The target is an SGNH/GDSL hydrolase family protein from Colwelliaceae. Its site spans helices and loops, mixing nonpolar patches with acidic side chains, and the design facing it is a helical, 65-residue minibinder.

Target sequence: MIGSSIFEFWQQPNWAPLNVCNHAVRGTQSQYWCDRDLSTLPKAKSYLLYCGSNDLIYGVAPKKTVENIKTVLTTLMRLQPTANIGYFSIMACPQKETAGQLEIIDDINQQIKTFIDRDKRLIRKTATSKTTDNQKQIVNLHYFNFNHYIANDEQWFVDDGLHLTEEAYQMLDEQLNAVLSRWATLC

Starting binder sequence: MTANERKYRRAIRYIELLIDLIEEAGRKIASGDATDEDRAAYEEMKRRLAELIPKAIEHFLASLQ

A model of the two together, with the target as the first chain:
């Protein structure tokens, strides 16, 4: 796992049989992960990214946030051509609702989803070419809609309206266990 | 606590965070280390602050009823 505080505070995900390494860093913007040398990450079968929420408070333009997230995903695909790579959408939350930013979040998320869906089709088309034996890339780029698994409801967030309660993480583990376990083993 | 009190407290917390970030960006600009992107982000944060203050006051006044 890489990204910002939502992932950093997810310290013991119950995604058995997966062995999860958490490299998330709180307070990070999408630019941090663009600037980091991602080749220093431990080799893994699957990578999960969550970032972009902090960009909104830091005054980063939504277009720049989208460009940065695409760059991180593309870099991971290049460095780890046989890995599964997942992106979790920017979470709708009470903090962002109070700030009037839910529409901006939806727009960013839709652009990343469109990128992932198009890129997945391009990779599949290339994989059916004659070069599959020695240069086979089994890239499973996937979009996870966080807002499918957790509602924008006060009960799931601490008093800042952004960070999740322990109960929210337990509920996410229950919702995501089978999905992530199956997805992470596709390689 | 009422819905308007929650919205008010959350808006104040967001404003406090924006003020801290604006001050940090302002110091970077003053030191001459800021990029054009840093200056654009600084102006955007100030604009967001100016929009959020009236909303916080609105929630506070509504919470008094």
């Amino acid at each position: 796992m890489i990204g910002s505080s939502i992932f950093e505070f997810w310290q013991q995900p119950n995604w058995a049989p997966l062995n999860v390494c958490n490299h998330a860093v709180r307070g990070t913007q999408s630019q941090y992960w663009c600037d980091r040398d991602l080749s220093t990450l431990p080799k893994a079968k699957s990578y999960l990214l969550y970032c972009g929420s902090n960009d909104l408070i830091y005054g980063v333009a939504p277009k720049k946030t989208v460009e940065n997230i695409k760059t991180v995903l593309t870099t991971l695909m290049r460095l780890q051509p046989t890995a599964n790579i997942g992106y979790f959408s920017i979470m709708a939350c009470p903090q962002k609702e109070t700030a009037g930013q839910l529409e901006i979040i939806d727009d960013i998320n839709q652009q990343i989803k469109t990128f992932i869906d198009r890129d997945k089709r391009l990779i599949r088309k290339t994989a059916t070419s004659k070069t599959t034996d020695n240069q086979k890339q089994i890239v499973n780029l996937h979009y996870f809609n966080f807002n499918h698994y957790i509602a924008n409801d006060e009960q799931w967030f601490v008093d800042d309206g952004l960070h999740l309660t322990e109960e929210a993480y337990q509920m996410l583990d229950e919702q995501l266990n089978a999905v992530l376990s199956r997805w992470a083993t596709l390689c | 606590m009422t819905a308007n009190e929650r919205k008010y407290r959350r808006a104040i917390r967001y404003i406090e965070l924006l003020i801290d970030l604006i001050e940090e960006a302002g110091r970077k600009i003053a030191s001459g280390d800021a990029t054009d992107e840093d200056r654009a982000a600084y102006e955007e944060m100030k604009r967001r602050l100016a929009e959020l203050i009236p909303k916080a006051i609105e929630h506070f006044l509504a919470s008094l009823q």

At the start, binder helix 1 runs past target E154, D160, P94, T98 and I57, while helix 2 meets target Y58, G59, K64 and Q101. All structures and binding outcomes here are computed predictions, with no experimental measurements behind them. Every swap is in the binder, and each round is compared with the running best.

## Round 1: position 59

What does H59W do in helix 2? Predicted affinity increases, and the swap is kept. The histidine has no steady partner, whereas tryptophan rests against target T98. Its larger ring probably buries more surface, outweighing the contacts lost between binder R10 and target Q95 and between binder R48 and target Q101.

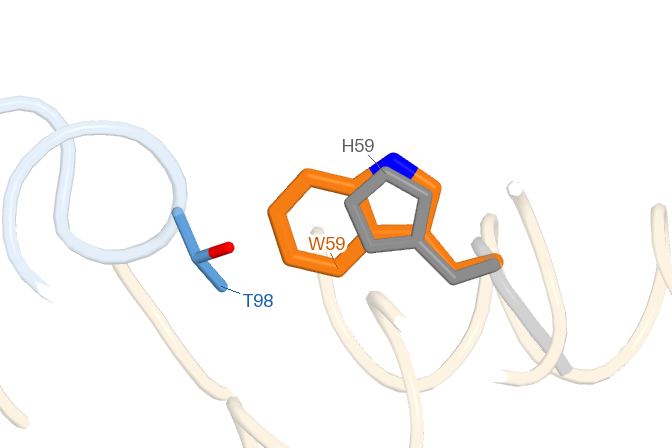
H59W beside target T98, with the old side chain gray, the new one orange and target residues blue. The close-ups each come from a single predicted structure, whose polar contacts are dashed; only those that persist from model to model count as bonds in the text.

## Round 2: position 48

How does the charge reversal R48E fare in helix 2? It is predicted to be neutral, so R48 stays. In the running best, arginine only grazes target A99, G100, Q101 and I104. Glutamate brushes target L56, I57, G59 and Q101 just as lightly, which may explain why charge matters little here.

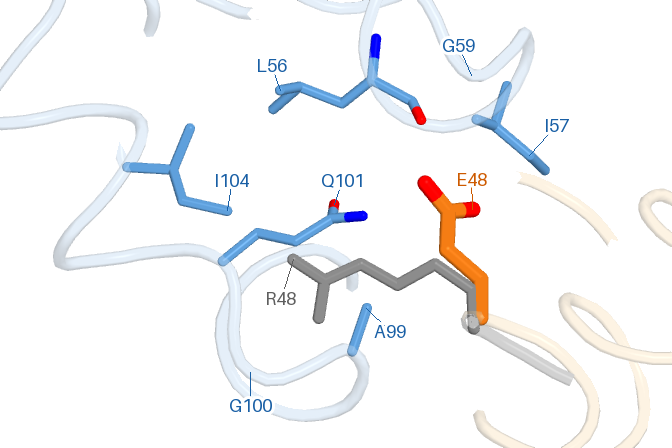
R48E among target L56, I57, G59, A99 and Q101.

## Round 3: position 21

What follows from L21Y in helix 1? Predicted binding is unchanged, and the swap is set aside. Both side chains lie against target I57 and Y58. Target Y58 also gains a hydrogen bond from binder D38 and a contact with binder A41, without evident benefit.

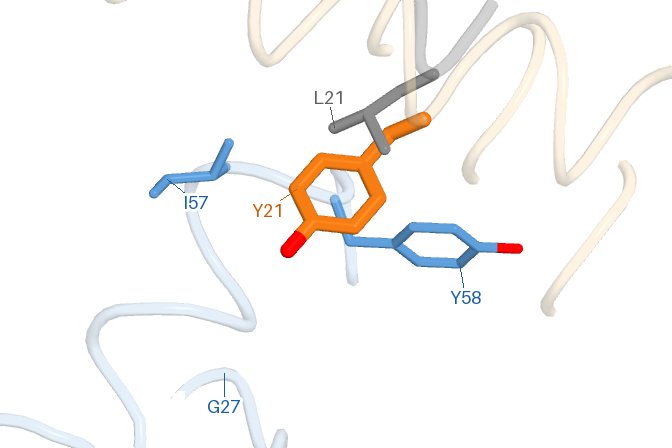
L21Y near target I57 and Y58.

## Round 4: positions 10, 13 and 21

What happens with R10F+R13H+L21G, all in helix 1? Predicted affinity increases greatly, and all three swaps carry forward. Binder R10 touches target P94 and T98 and forms a salt bridge with E154. Phenylalanine gives up that bridge but nestles among target P94, Q95, T98, E154, D159, D160 and G161.

Binder H13 still meets target D160, while G21 largely withdraws from the interface. Binder R9 and Y14 gain hydrogen bonds to the backbones of target D159 and L56, respectively. The ring's broad fit is a plausible cause, though this round alone cannot separate the swaps.

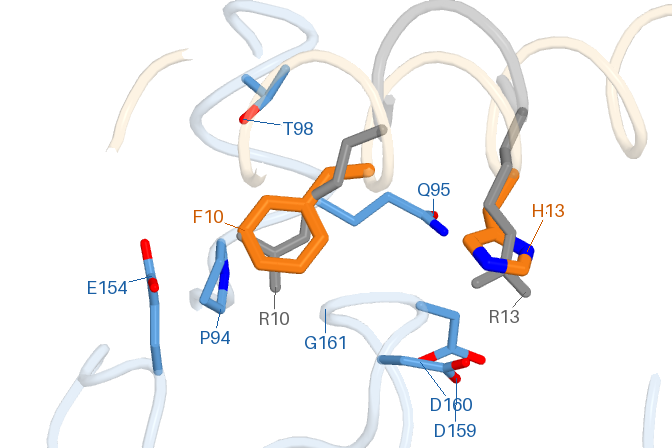
R10F and R13H with target P94, T98, E154 and D160.

## Round 5: position 10

What does F10R do alone? Predicted binding is reduced, so F10 stays. Arginine recovers the salt bridge with target E154 but loses Q95, T98 and D159, and binder R9 loses its backbone hydrogen bond. This isolates a contribution from phenylalanine, whose flat ring seems to suit the proline and glycine surface better than a flexible, charged chain.

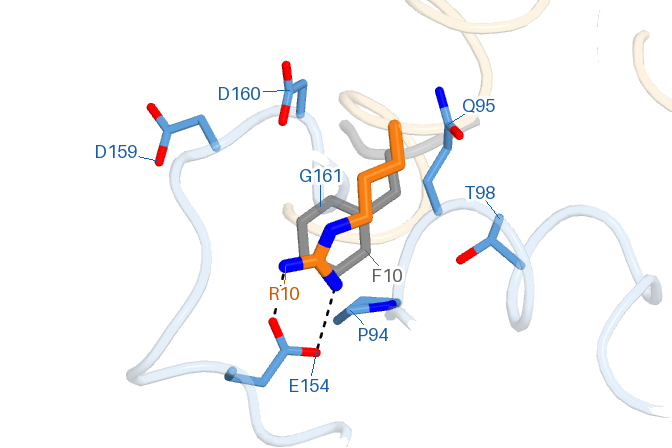
F10R among target P94, Q95, T98, E154 and G161.

## Round 6: positions 10, 13 and 23

How does helix 1 respond to F10R+H13L+E23D? The combination is predicted to be highly deleterious and is dropped. Arginine again trades the ring's broad fit for a bridge to target E154. Binder L13 keeps touching target D160, and position 23 has no steady partner either way. Binder R9 releases target D159, and binder Y14 loses packing against target Q101. These contacts do not clearly explain the size of the drop.

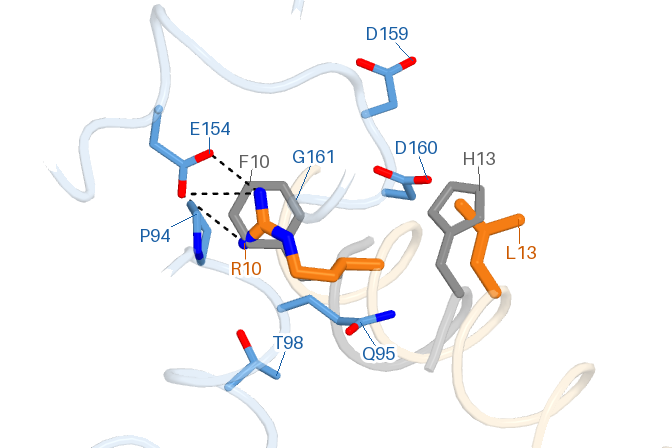
F10R and H13L near target P94, E154 and D160.

## Round 7: positions 7 and 10

Where does K7R+F10R lead? Predicted affinity decreases, and the running best stands. Either side chain at position 7 only skims target T98. Binder R10 bridges to target E154 but lacks the ring's contacts with Q95, D159 and D160, so removing phenylalanine is the likelier cause.

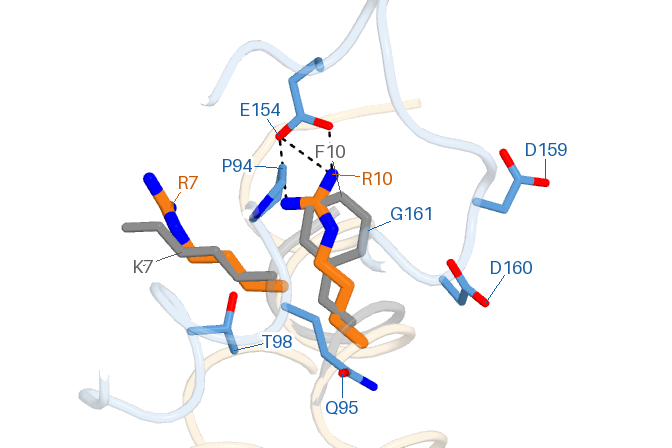
K7R and F10R with target P94, T98 and E154.

## Round 8: positions 6 and 14

What comes of R6K+Y14N in helix 1? Predicted binding is sharply reduced, and neither swap is kept. Lysine preserves the salt bridge to target E154. Binder Y14 touches target I57, Q95, A99 and Q101 and hydrogen-bonds to Q101 and the L56 backbone, whereas the shorter asparagine reaches only Q95. Despite new hydrogen bonds there, the lost reach probably dominates, although Y14N is not tested alone.

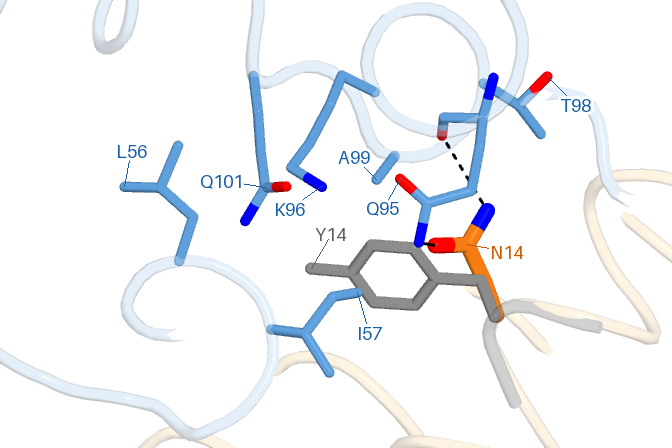
Y14N among target L56, I57, Q95, A99 and Q101.

## Round 9: positions 10 and 11

What is the effect of F10K+A11P? The pair is predicted to be severely damaging and is discarded. The ring's contacts give way to a backbone hydrogen bond with target D159, and binder R6 loses its bridge to target E154. Binder P11, L52 and K55 gain contacts with target T98, but proline lacks the amide hydrogen a helix relies on and may distort helix 1. Either swap could contribute.

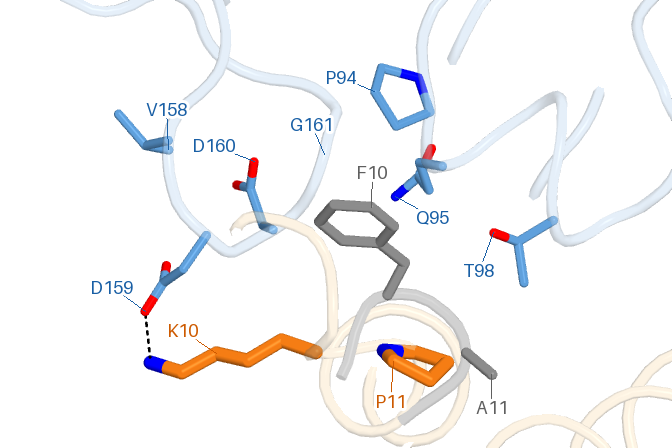
F10K and A11P beside target P94, T98 and D159.

## Round 10: positions 9 and 10

How does R9K+F10M compare? Predicted affinity decreases, so R9 and F10 remain. Lysine loses arginine's hold on target D159, and methionine retains only target P94, D160 and G161. Being nonpolar may not be enough at position 10, though the two effects cannot be separated.

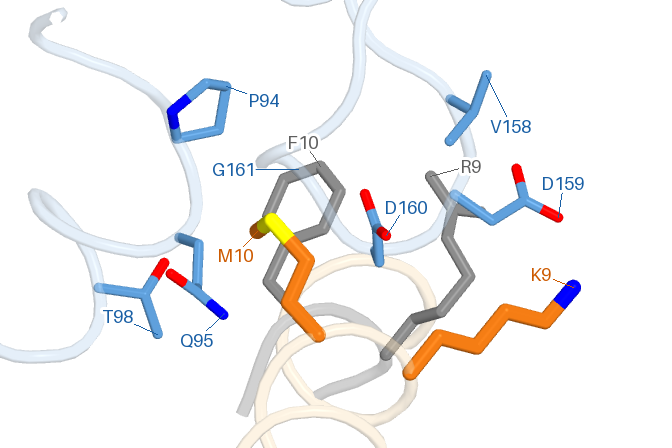
R9K and F10M with target P94, D159, D160 and G161.

## Round 11: positions 11 and 37

What about A11K+E37H, one swap in each helix? Predicted binding is greatly reduced, and the pair is dropped. Histidine still touches target K64 but loses glutamate's salt bridge. Lysine presses against target T98, which alanine only grazes, and binder Y14 loses its links to target L56 and Q95. Both lost charge pairing and crowding are plausible causes.

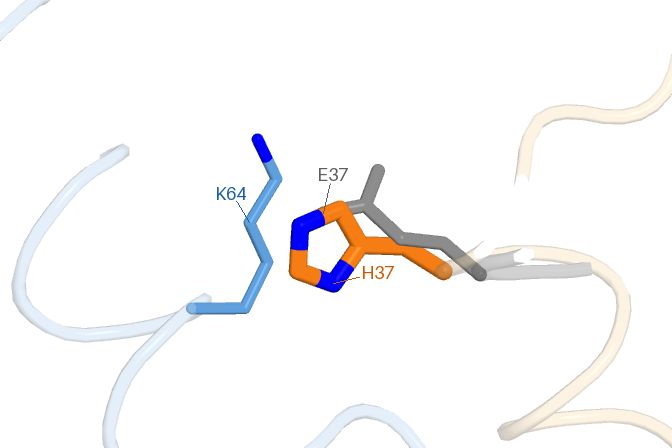
E37H beside target K64.

## Round 12: positions 8 and 17

What does Y8F+L17R do in helix 1? Predicted binding is improved, giving a new running best. Position 8 has no steady target contact before or after. Arginine keeps leucine's contact with target I57 and adds a hydrogen bond to N54, suggesting that its hydrocarbon stem and polar tip both find a use. Binder Y14 gains target K96, while binder R9 loses its bond to target D159. Neither swap is tested alone.

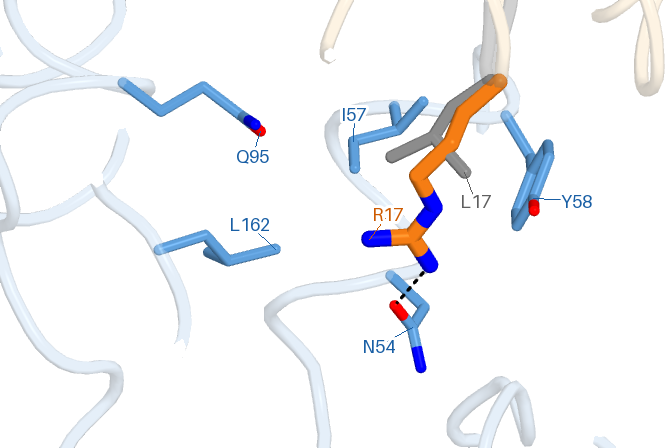
L17R near target N54, I57 and Y58.

## Round 13: positions 10 and 13

How does F10R+H13L fare in this background? It is predicted to be deleterious and is not kept. Leucine maintains contact with target D160, but arginine sheds target Q95, T98 and D159 while bridging to E154. Binder Y14 also loses packing against target K96 and Q101. A new hydrogen bond from binder R17 to target Y58 apparently cannot compensate.

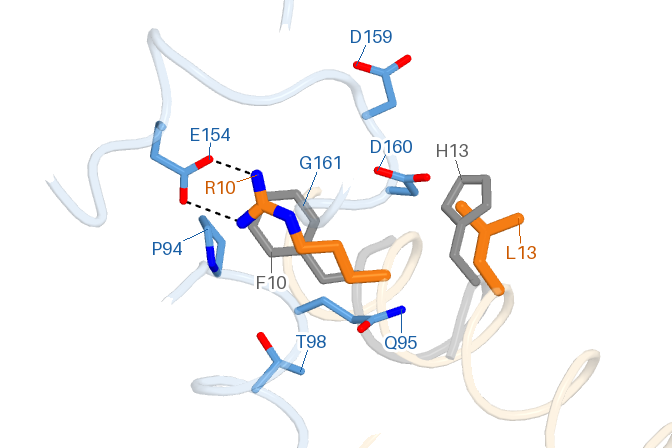
F10R and H13L among target Q95, T98, E154 and D160.

## Round 14: positions 3, 10 and 13

What results from A3L+F10R+H13L? Predicted affinity decreases, leaving the running best in place. Near the start of helix 1, leucine reaches target E154, which alanine does not. The other contacts shift as in round 13, so this addition seems unable to replace the aromatic ring.

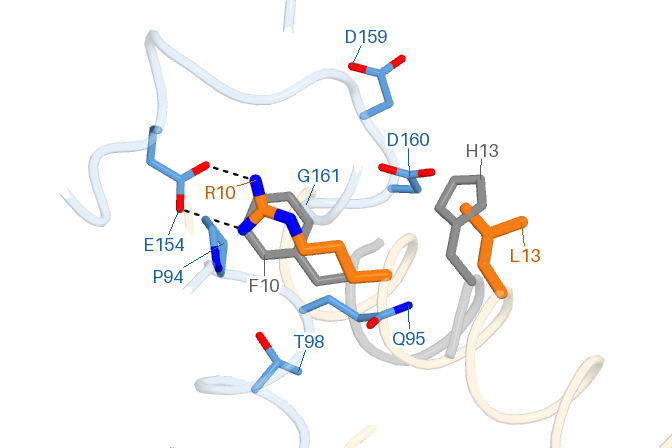
F10R and H13L with target P94, E154, D160 and G161.

## Round 15: position 24

Does E24R in helix 1 make a difference? It is predicted to be tolerated, with no gain, and E24 stays. Neither side chain steadily engages the target, consistent with charge mattering little there.

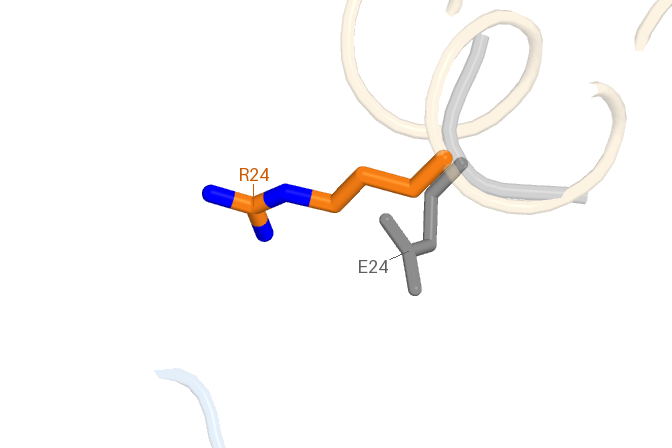
E24R, with no target residue close enough to draw.

## Round 16: positions 6, 41 and 44

What happens with R6Q+A41S+E44F? Predicted affinity decreases steeply, and all three are discarded. Glutamine loses the salt bridge to target E154. In helix 2, where both original residues touch target G59, serine bonds to the target's Y58 backbone and phenylalanine covers Y58 and G59. Binder F10, Y14 and E37 also lose contacts. The missing bridge may matter, as may added bulk shifting the helices.

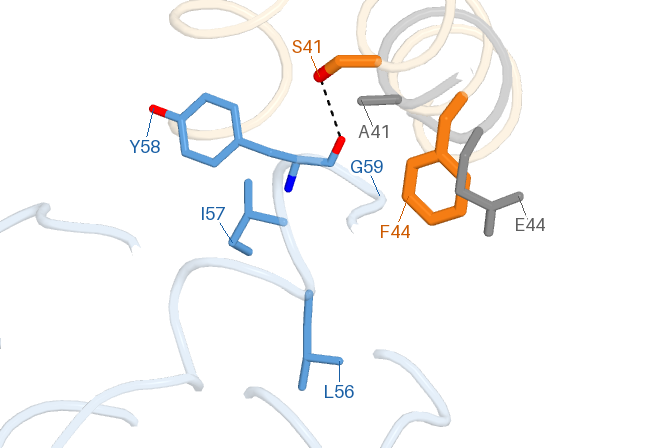
A41S and E44F beside target Y58 and G59.

## Round 17: position 13

What does H13A change? Predicted binding is unchanged, and H13 is retained. Even alanine touches target D160, suggesting that this contact does not need a ring.

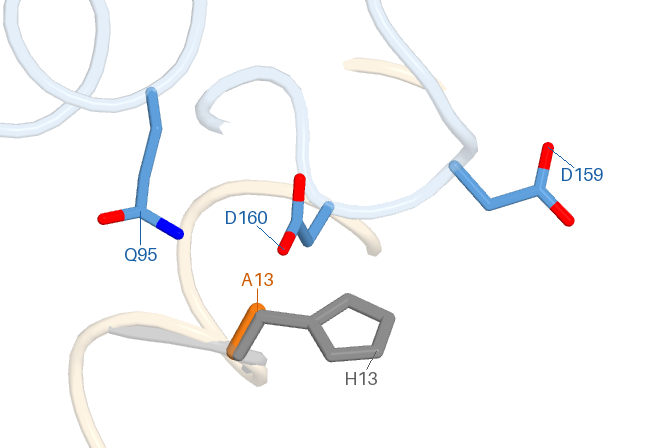
H13A near target Q95, D159 and D160.

## The overall best design

The best design comes from round 12 and carries Y8F+R10F+R13H+L17R+L21G+H59W. Its predicted binding is greatly improved over the start, and its interface is modelled with confidence.

Final binder sequence: MTANERKFRFAIHYIERLIDGIEEAGRKIASGDATDEDRAAYEEMKRRLAELIPKAIEWFLASLQ

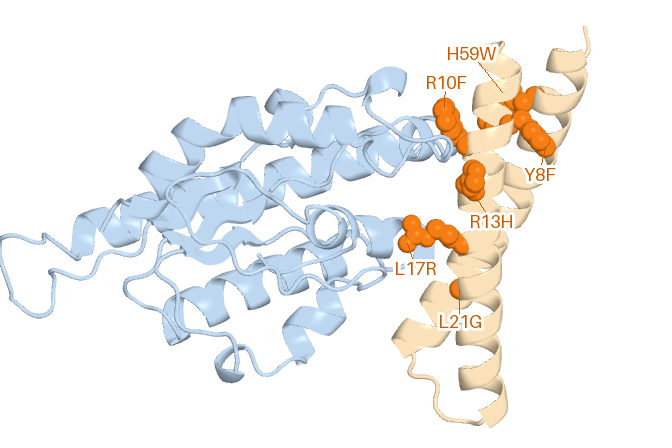
The final complex, with the target pale blue, the binder pale orange and side chains that differ from the start as orange spheres.

## What this target wants

The predictions favor aromatic anchors on the binder: F10 between target P94 and the D159 to G161 loop, and W59 against target T98, each supported by a single swap. Combined swaps suggest keeping binder Y14 to span target L56 to Q101, and binder R17 to reach target N54 and I57. They also point to a positive residue at binder position 6, facing target E154, and a negative one at 37, facing target K64.

Binder positions 13, 21, 24 and 48 tolerate the single swaps tried. The predictions disfavor arginine at position 10 despite its salt bridge and, less certainly, lysine or methionine there, a short side chain at 14, and proline or lysine at 11.